Student: One isoleucine on the target's first helix has several of the binder's aromatic rings gathered around it. The target is a cytidine deaminase from Thermoprotei: MKAISEKINLEKLLAIAKDIIKNSYSPYSHFPVAAVVKTKKGNIYTGVNIENASYGLSICAERVAIFKAVSEGDREIEILLVYTPTKQHIYPCGACRQVILEFNPNALVIIANKDGISKSARIKDLLPMSFSKRSLRSL

The starting design is a 78-residue minibinder: QTIPEILIDSNLSIKQKQQIMIEFAKYYKEVVEKSDDGEDSKYDFEVFDIFQELVDLFEERYGDDDEEFYEEIEDIIN

A model of the two together, with the target as the first chain:
Amino acid sequence: MKAISEKINLEKLLAIAKDIIKNSYSPYSHFPVAAVVKTKKGNIYTGVNIENASYGLSICAERVAIFKAVSEGDREIEILLVYTPTKQHIYPCGACRQVILEFNPNALVIIANKDGISKSARIKDLLPMSFSKRSLRSL
Amino acid sequence: QTIPEILIDSNLSIKQKQQIMIEFAKYYKEVVEKSDDGEDSKYDFEVFDIFQELVDLFEERYGDDDEEFYEEIEDIIN
Repeated sequence: MKAISEKINLEKLLAIAKDIIKNSYSPYSHFPVAAVVKTKKGNIYTGVNIENASYGLSICAERVAIFKAVSEGDREIEILLVYTPTKQHIYPCGACRQVILEFNPNALVIIANKDGISKSARIKDLLPMSFSKRSLRSL
Repeated sequence: QTIPEILIDSNLSIKQKQQIMIEFAKYYKEVVEKSDDGEDSKYDFEVFDIFQELVDLFEERYGDDDEEFYEEIEDIIN
């Protein structure tokens, strides 16, 4: 049954995120985040947020994971899971949403917290005022 | 040859294979629940790949007609 196989796949990505969260460098926000990317080739790439005292130099977990994949020539993002070990519901920030959209507007974004997976949506559905090709033409 | 391939290709009956897969689903659920506790040394990430292959190979060989079996698997892992 494809639904069972999909659930196992998402649980694997979540387990990986829970394993790597300890590597978050979040001394300023105290808000650790892990991201796990699965590409259409089936490869998995991971990231954690890496903060800097200069805000503009901080990098979100999602971008770390995506840039690892792209740097390996593996640009077609299928699934992006974002995890925090808190009760908060996190969503990719606007910059991270735009980076995800660049590589696949149909990428599945999975939002998870300490209580498990809380939301599943395609990236294009998370950006109602999107910075897509259509929005850029308006400018 | 993988462990899932050995099981699915074996001379065991379909019902015997299903029962083994149900017991493996219970073990899978234990691993998932341990990951919630944040104890890294207790993770067995291979269990995800093994269980996924078991489900995929069983469905490929026997189809998805046995709704009761697949519902039991879903009940365990959900």

How do they meet?

Tutor: That isoleucine is the target's I8. It lies along a mostly helical strip running from M1 to D19, with greasy side chains such as I4, A15 and I16 among charged ones such as K7, E11 and K12. The binder covers it mainly with its third and fourth helices. Every structure here is computed, and the effect of each swap is inferred from a prediction of the interface, never measured.

Student: The first step is F51T. The binder's F51, on helix 3, rests against the target's I8. What happens?

Tutor: It comes out behind the starting design in the prediction, with no reliable placement on the target. Threonine is short and partly polar, so it probably leaves I8 less covered.

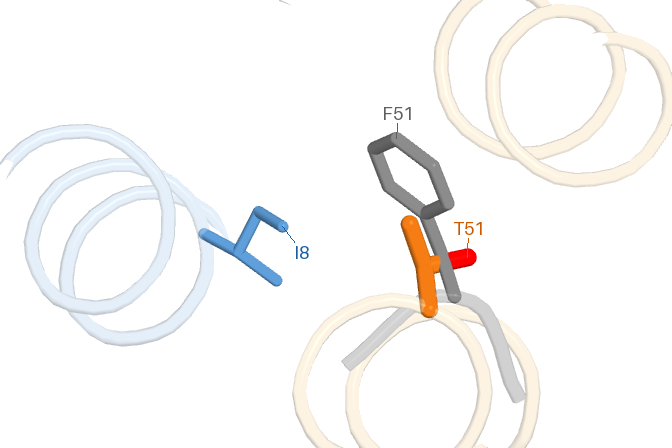
The binder's F51T beside I8, with the old side chain gray, the new one orange and target residues blue. The close-ups each come from a single predicted structure, whose polar contacts are dashed; some don't hold up in repeat predictions, and the text doesn't count them.

Student: Next come F48T, V55L and I77M together. The binder's F48 lies across the target's I8, E11, K12 and A15, while V55 meets I4 and I77 meets K7.

Tutor: This variant is predicted to bind far more weakly, and its position is uncertain. Losing the broad ring at 48 is a plausible cause, but the other swaps could share the blame.

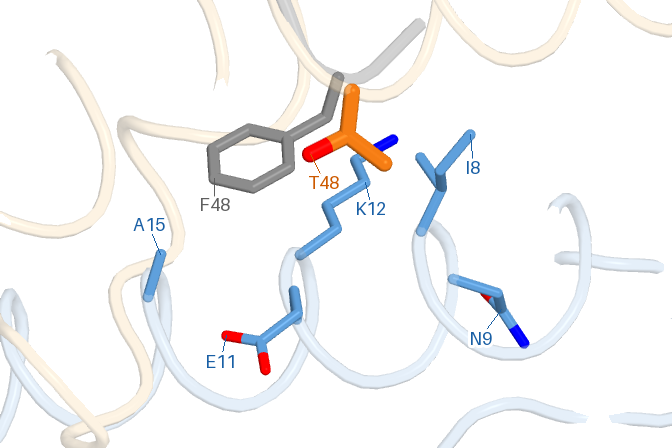
F48T, overlaid on the earlier pose, near the target's I8, E11, K12 and A15.

Student: What about Y28T with I77A? Y28 reaches the target's I8 from helix 2, and I77 leans on K7 from helix 4.

Tutor: The pair falls far behind in the prediction, and no dependable pose emerges. Both swaps shrink a side chain, which may leave gaps at the interface or between the binder's own helices.

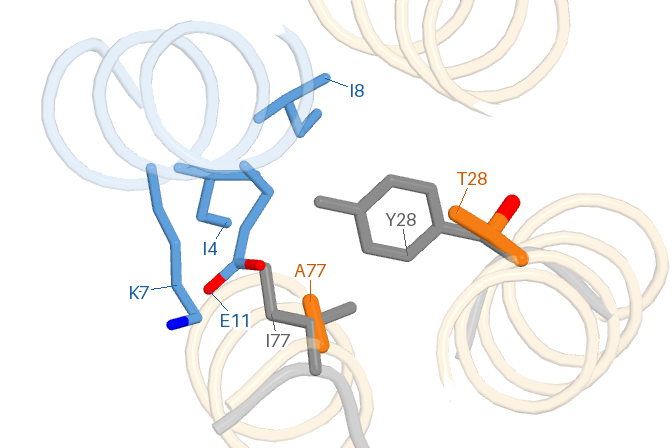
Y28T and I77A, overlaid on the earlier pose, with the target's I4, K7, I8 and E11.

Student: E74H changes a helix 4 glutamate that sits against the target's I4.

Tutor: Predicted binding is weaker. The histidine only grazes I4, and a new hydrogen bond from the binder's Y28 to the target's E11 does not make up the difference. Glutamate's flexible carbon stem may fit against I4 better than a rigid ring.

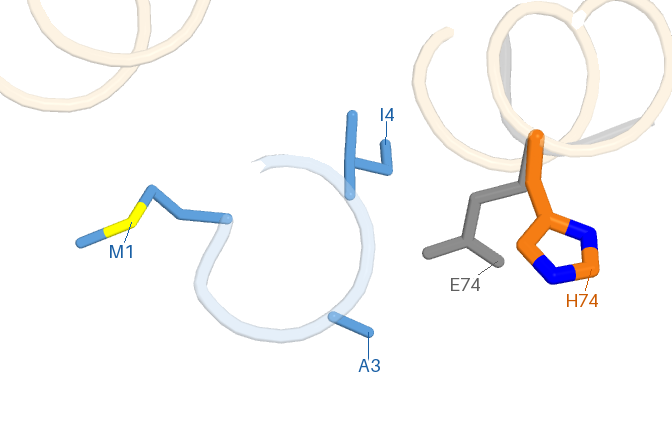
E74H beside the target's M1, A3 and I4.

Student: F51I returns to the ring on the target's I8, this time with a greasy replacement.

Tutor: It lands far behind in the prediction, without a trustworthy pose. Since threonine also lost ground here, being hydrophobic seems insufficient. The position probably needs phenylalanine's reach or flat face.

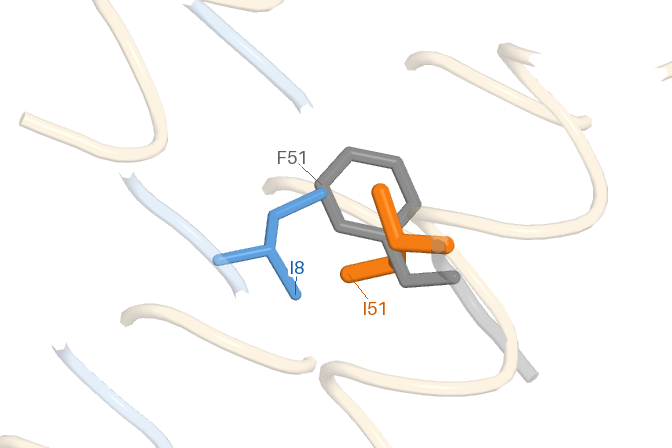
F51I, overlaid on the earlier pose, next to the target's I8.

Student: And I73Y? That helix 4 isoleucine nestles against the target's I4.

Tutor: Much weaker binding is predicted, and the binder has no clear place to sit. Tyrosine may be too bulky for the space beside I4.

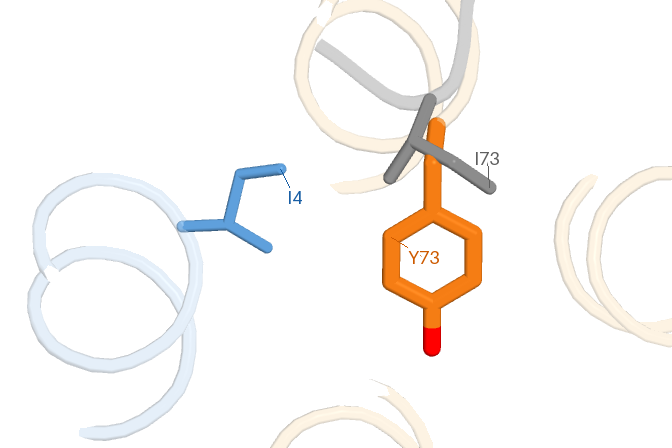
I73Y, overlaid on the earlier pose, next to the target's I4.

Student: Now V32T, D36Y and F51R. V32 brushes the target's E11, D36 forms a salt bridge with K18 from a loop, and F51 covers I8.

Tutor: Together they come out far behind in the prediction, with the docking unresolved. Putting a charge against greasy I8 could be enough, given the other swaps at 51, but this step cannot separate the causes.

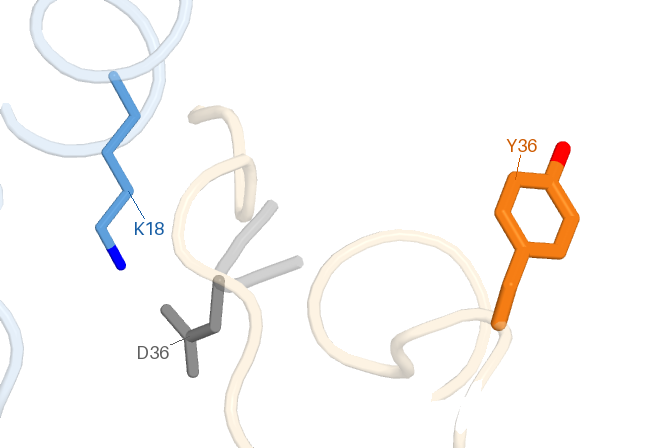
D36Y, overlaid on the earlier pose, near the target's K18.

Student: F45W enlarges a helix 3 ring that lies on the target's A15, I16 and D19.

Tutor: The prediction is about level, so the starting design remains the running best. Tryptophan touches the same residues, which suggests room for a larger ring but little reward for it.

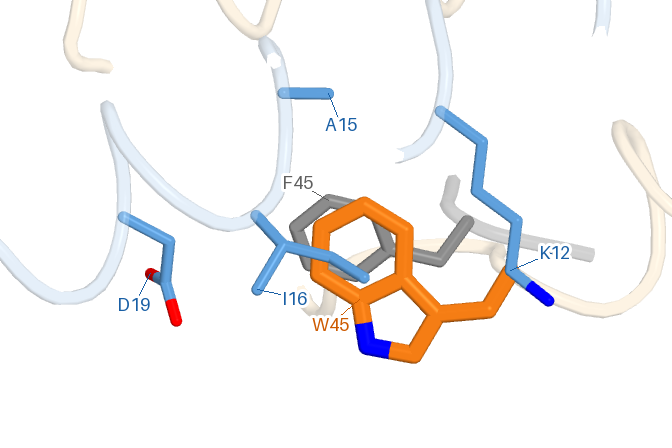
F45W with the target's K12, A15, I16 and D19.

Student: What of F45Y at that same spot, paired with Q52A? Q52 hydrogen-bonds to the target's S5, including its backbone.

Tutor: This pair comes out ahead in the prediction and becomes the running best. Y45 keeps A15 and I16 covered, and A52 sits against S5 and I8. The binder's S35 now meets A15, and D49 adds close contact with K12 to its salt bridge there. A small side chain at 52 may let the helices settle closer, outweighing the lost hydrogen bonds, though neither swap can be credited alone.

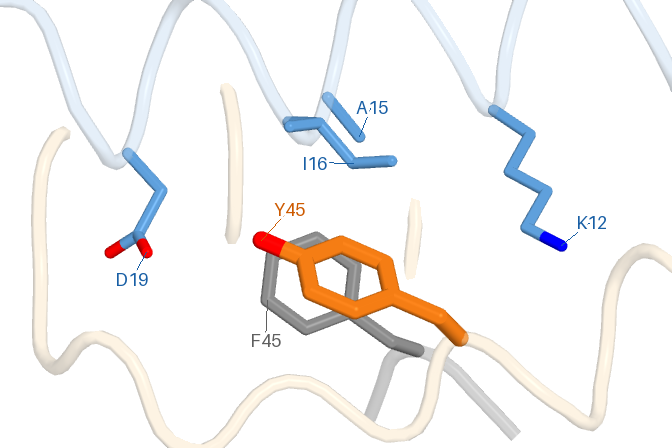
F45Y with the target's K12, A15, I16 and D19.

Student: On that design come D44R, F48Y and D64T. D44 has no lasting contact with the target, F48 spans I8, E11, K12 and A15, and D64, in a loop, just grazes M1.

Tutor: Tighter binding is predicted, and all three join the running best. R44 makes a salt bridge with the target's D19, Y48 keeps the old ring's partners, and T64 rests on M1, while the binder's S35 loses its hold on A15. Turning a negative charge positive near D19 makes chemical sense, but its share of the gain is unknown.

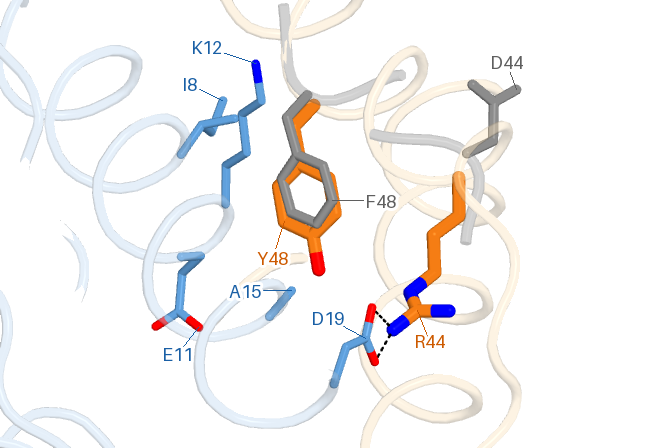
F48Y and D44R with the target's I8, E11, K12, A15 and D19.

Student: Next are Y45R, D56T and E74Y. Y45 covers the target's A15 and I16 and by now hydrogen-bonds to D19. D56 hydrogen-bonds to S5, and E74 lies on I4.

Tutor: The prediction puts this far behind the running best and gives no firm pose. Arginine may cover A15 and I16 poorly, and tyrosine at 74 may repeat histidine's awkward fit. The bond to S5 is also at risk.

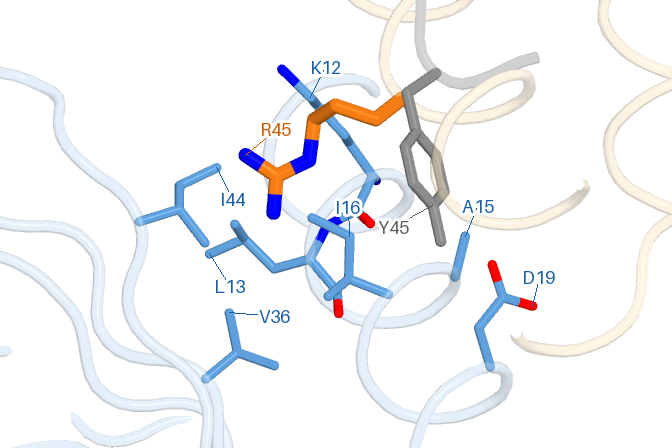
Y45R, overlaid on the earlier pose, with target residues including A15, I16 and D19.

Student: How about Y48Q, D56E and Y70N? Y48 spans the target's I8 to A15, D56 bonds to S5, and Y70 lies against M1 and I4.

Tutor: Binding is predicted to be far weaker, and the modelled arrangement is unreliable. Two large rings give way to smaller polar groups, probably uncovering greasy surface in the middle and at one end of the site.

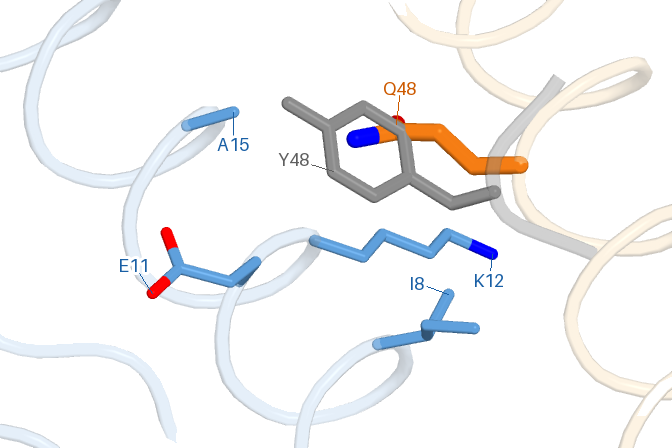
Y48Q with the target's I8, E11, K12 and A15.

Student: Then D49T, E59F and I77D. D49 pairs with the target's K12, E59 rests on M1, and I77 now only skims I4, K7 and I8.

Tutor: These trail far behind in the prediction, leaving the binder's placement in doubt. Threonine cannot keep the salt bridge, and aspartate at 77 brings a charge near greasy residues. Either could matter, as could the new ring at 59.

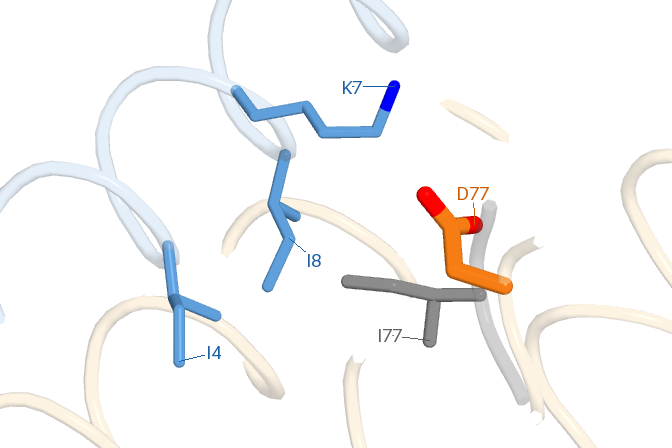
I77D, overlaid on the earlier pose, near the target's I4, K7 and I8.

Student: V55A trims the helix 3 valine that touches the target's I4.

Tutor: It is predicted to bind more weakly. Alanine still reaches I4, but with two fewer carbons it probably fills the space less snugly.

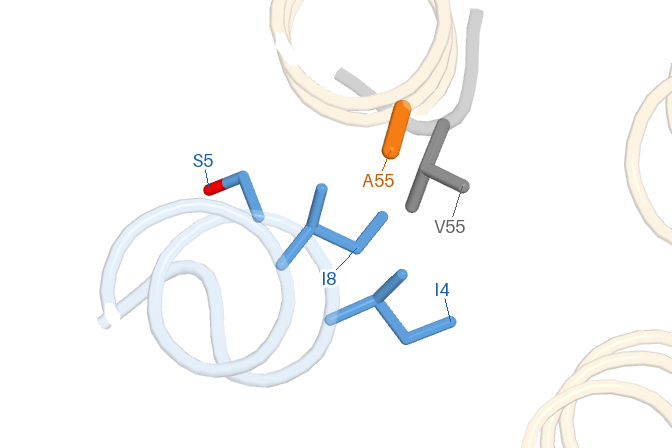
V55A with the target's I4, S5 and I8.

Student: What do D40V, Y45M and Y70R do? D40 is a loop residue with no regular partner on the target. Y45 meets A15, I16 and D19, and Y70 meets M1 and I4.

Tutor: They drop far behind in the prediction, with no convincing pose. Flexible chains replace both rings and may pack less well, although the loss cannot be pinned on one swap.

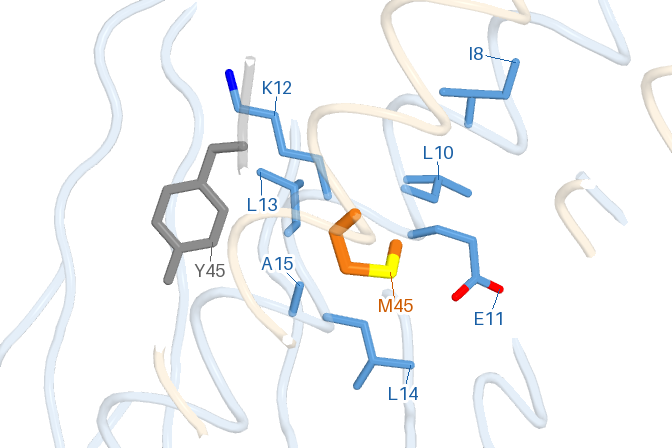
Y45M, overlaid on the earlier pose, with target residues including I8, E11, K12 and A15.

Student: E39L changes a loop glutamate that makes no consistent contact with the target.

Tutor: It comes out ahead in the prediction, so L39 enters the running best. The leucine has no consistent contact either, and the salt bridge between the binder's D36 and the target's K18 disappears. The contacts do not explain this gain.

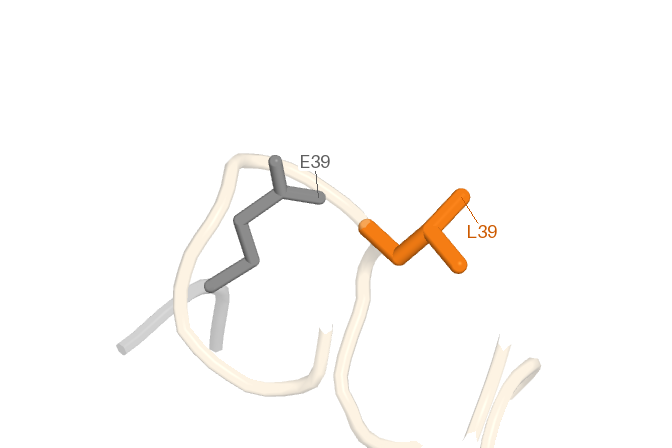
E39L, with the old binder overlaid on the new pose and no target residue close enough to draw.

Student: And Y27F, S35E and R61K? Y27 and R61 have no stable target contacts, and S35 only brushes D19.

Tutor: Predicted binding is essentially unchanged, and the swaps are not kept. None of the new side chains engages the target steadily, which may be why they matter so little.

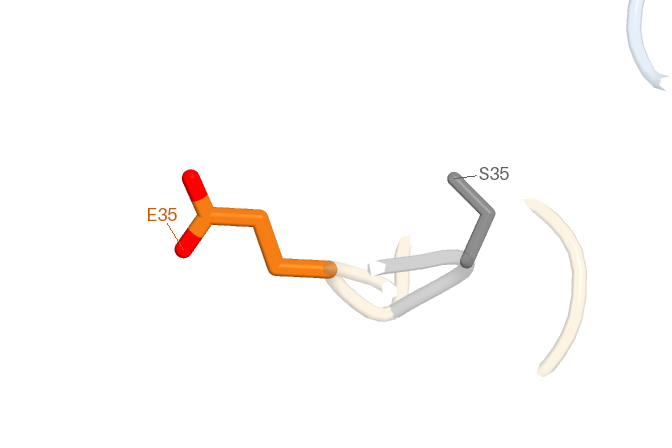
S35E, with the old binder overlaid on the new pose and no target residue close enough to draw.

Student: Which design is best overall?

Tutor: The one carrying E39L, D44R, F45Y, F48Y, Q52A and D64T. It is predicted to bind far more tightly than the start, with a confidently modelled interface. Its sequence is: QTIPEILIDSNLSIKQKQQIMIEFAKYYKEVVEKSDDGLDSKYRYEVYDIFAELVDLFEERYGTDDEEFYEEIEDIIN

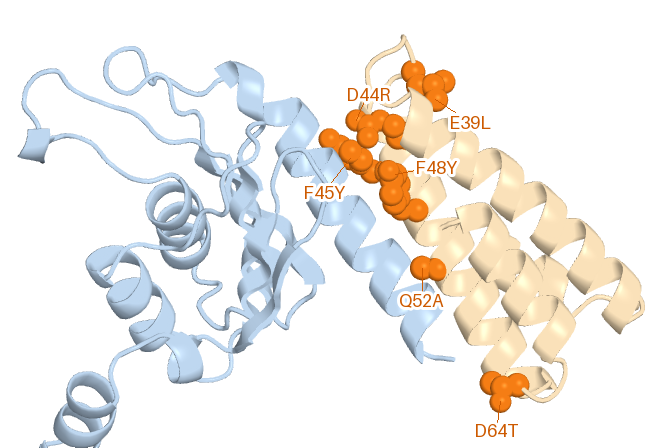
The whole final complex, with the target pale blue, the binder pale orange and side chains that differ from the start as orange spheres.

Student: So what does this target want from a binder?

Tutor: The predictions favor close, well-sized cover for its greasy strip. Around the target's I8, that means rings at binder positions 28, 48 and 51, with the clearest evidence for F51. Around I4, they favor V55, I73 and the stem of E74, with Y70 extending to M1. Over A15 and I16, position 45 accepts phenylalanine, tryptophan or tyrosine.

Polar partners line the edges in the best design: binder R44 with target D19, D49 with K12, D56 with S5 and N78 with K7. The case for each is less certain, as it is for the small A52, because none was changed alone.

The predictions argue against shrinking F51 or V55, putting rings at 73 or 74, and, more tentatively, trading the interface's aromatic side chains for polar or flexible ones.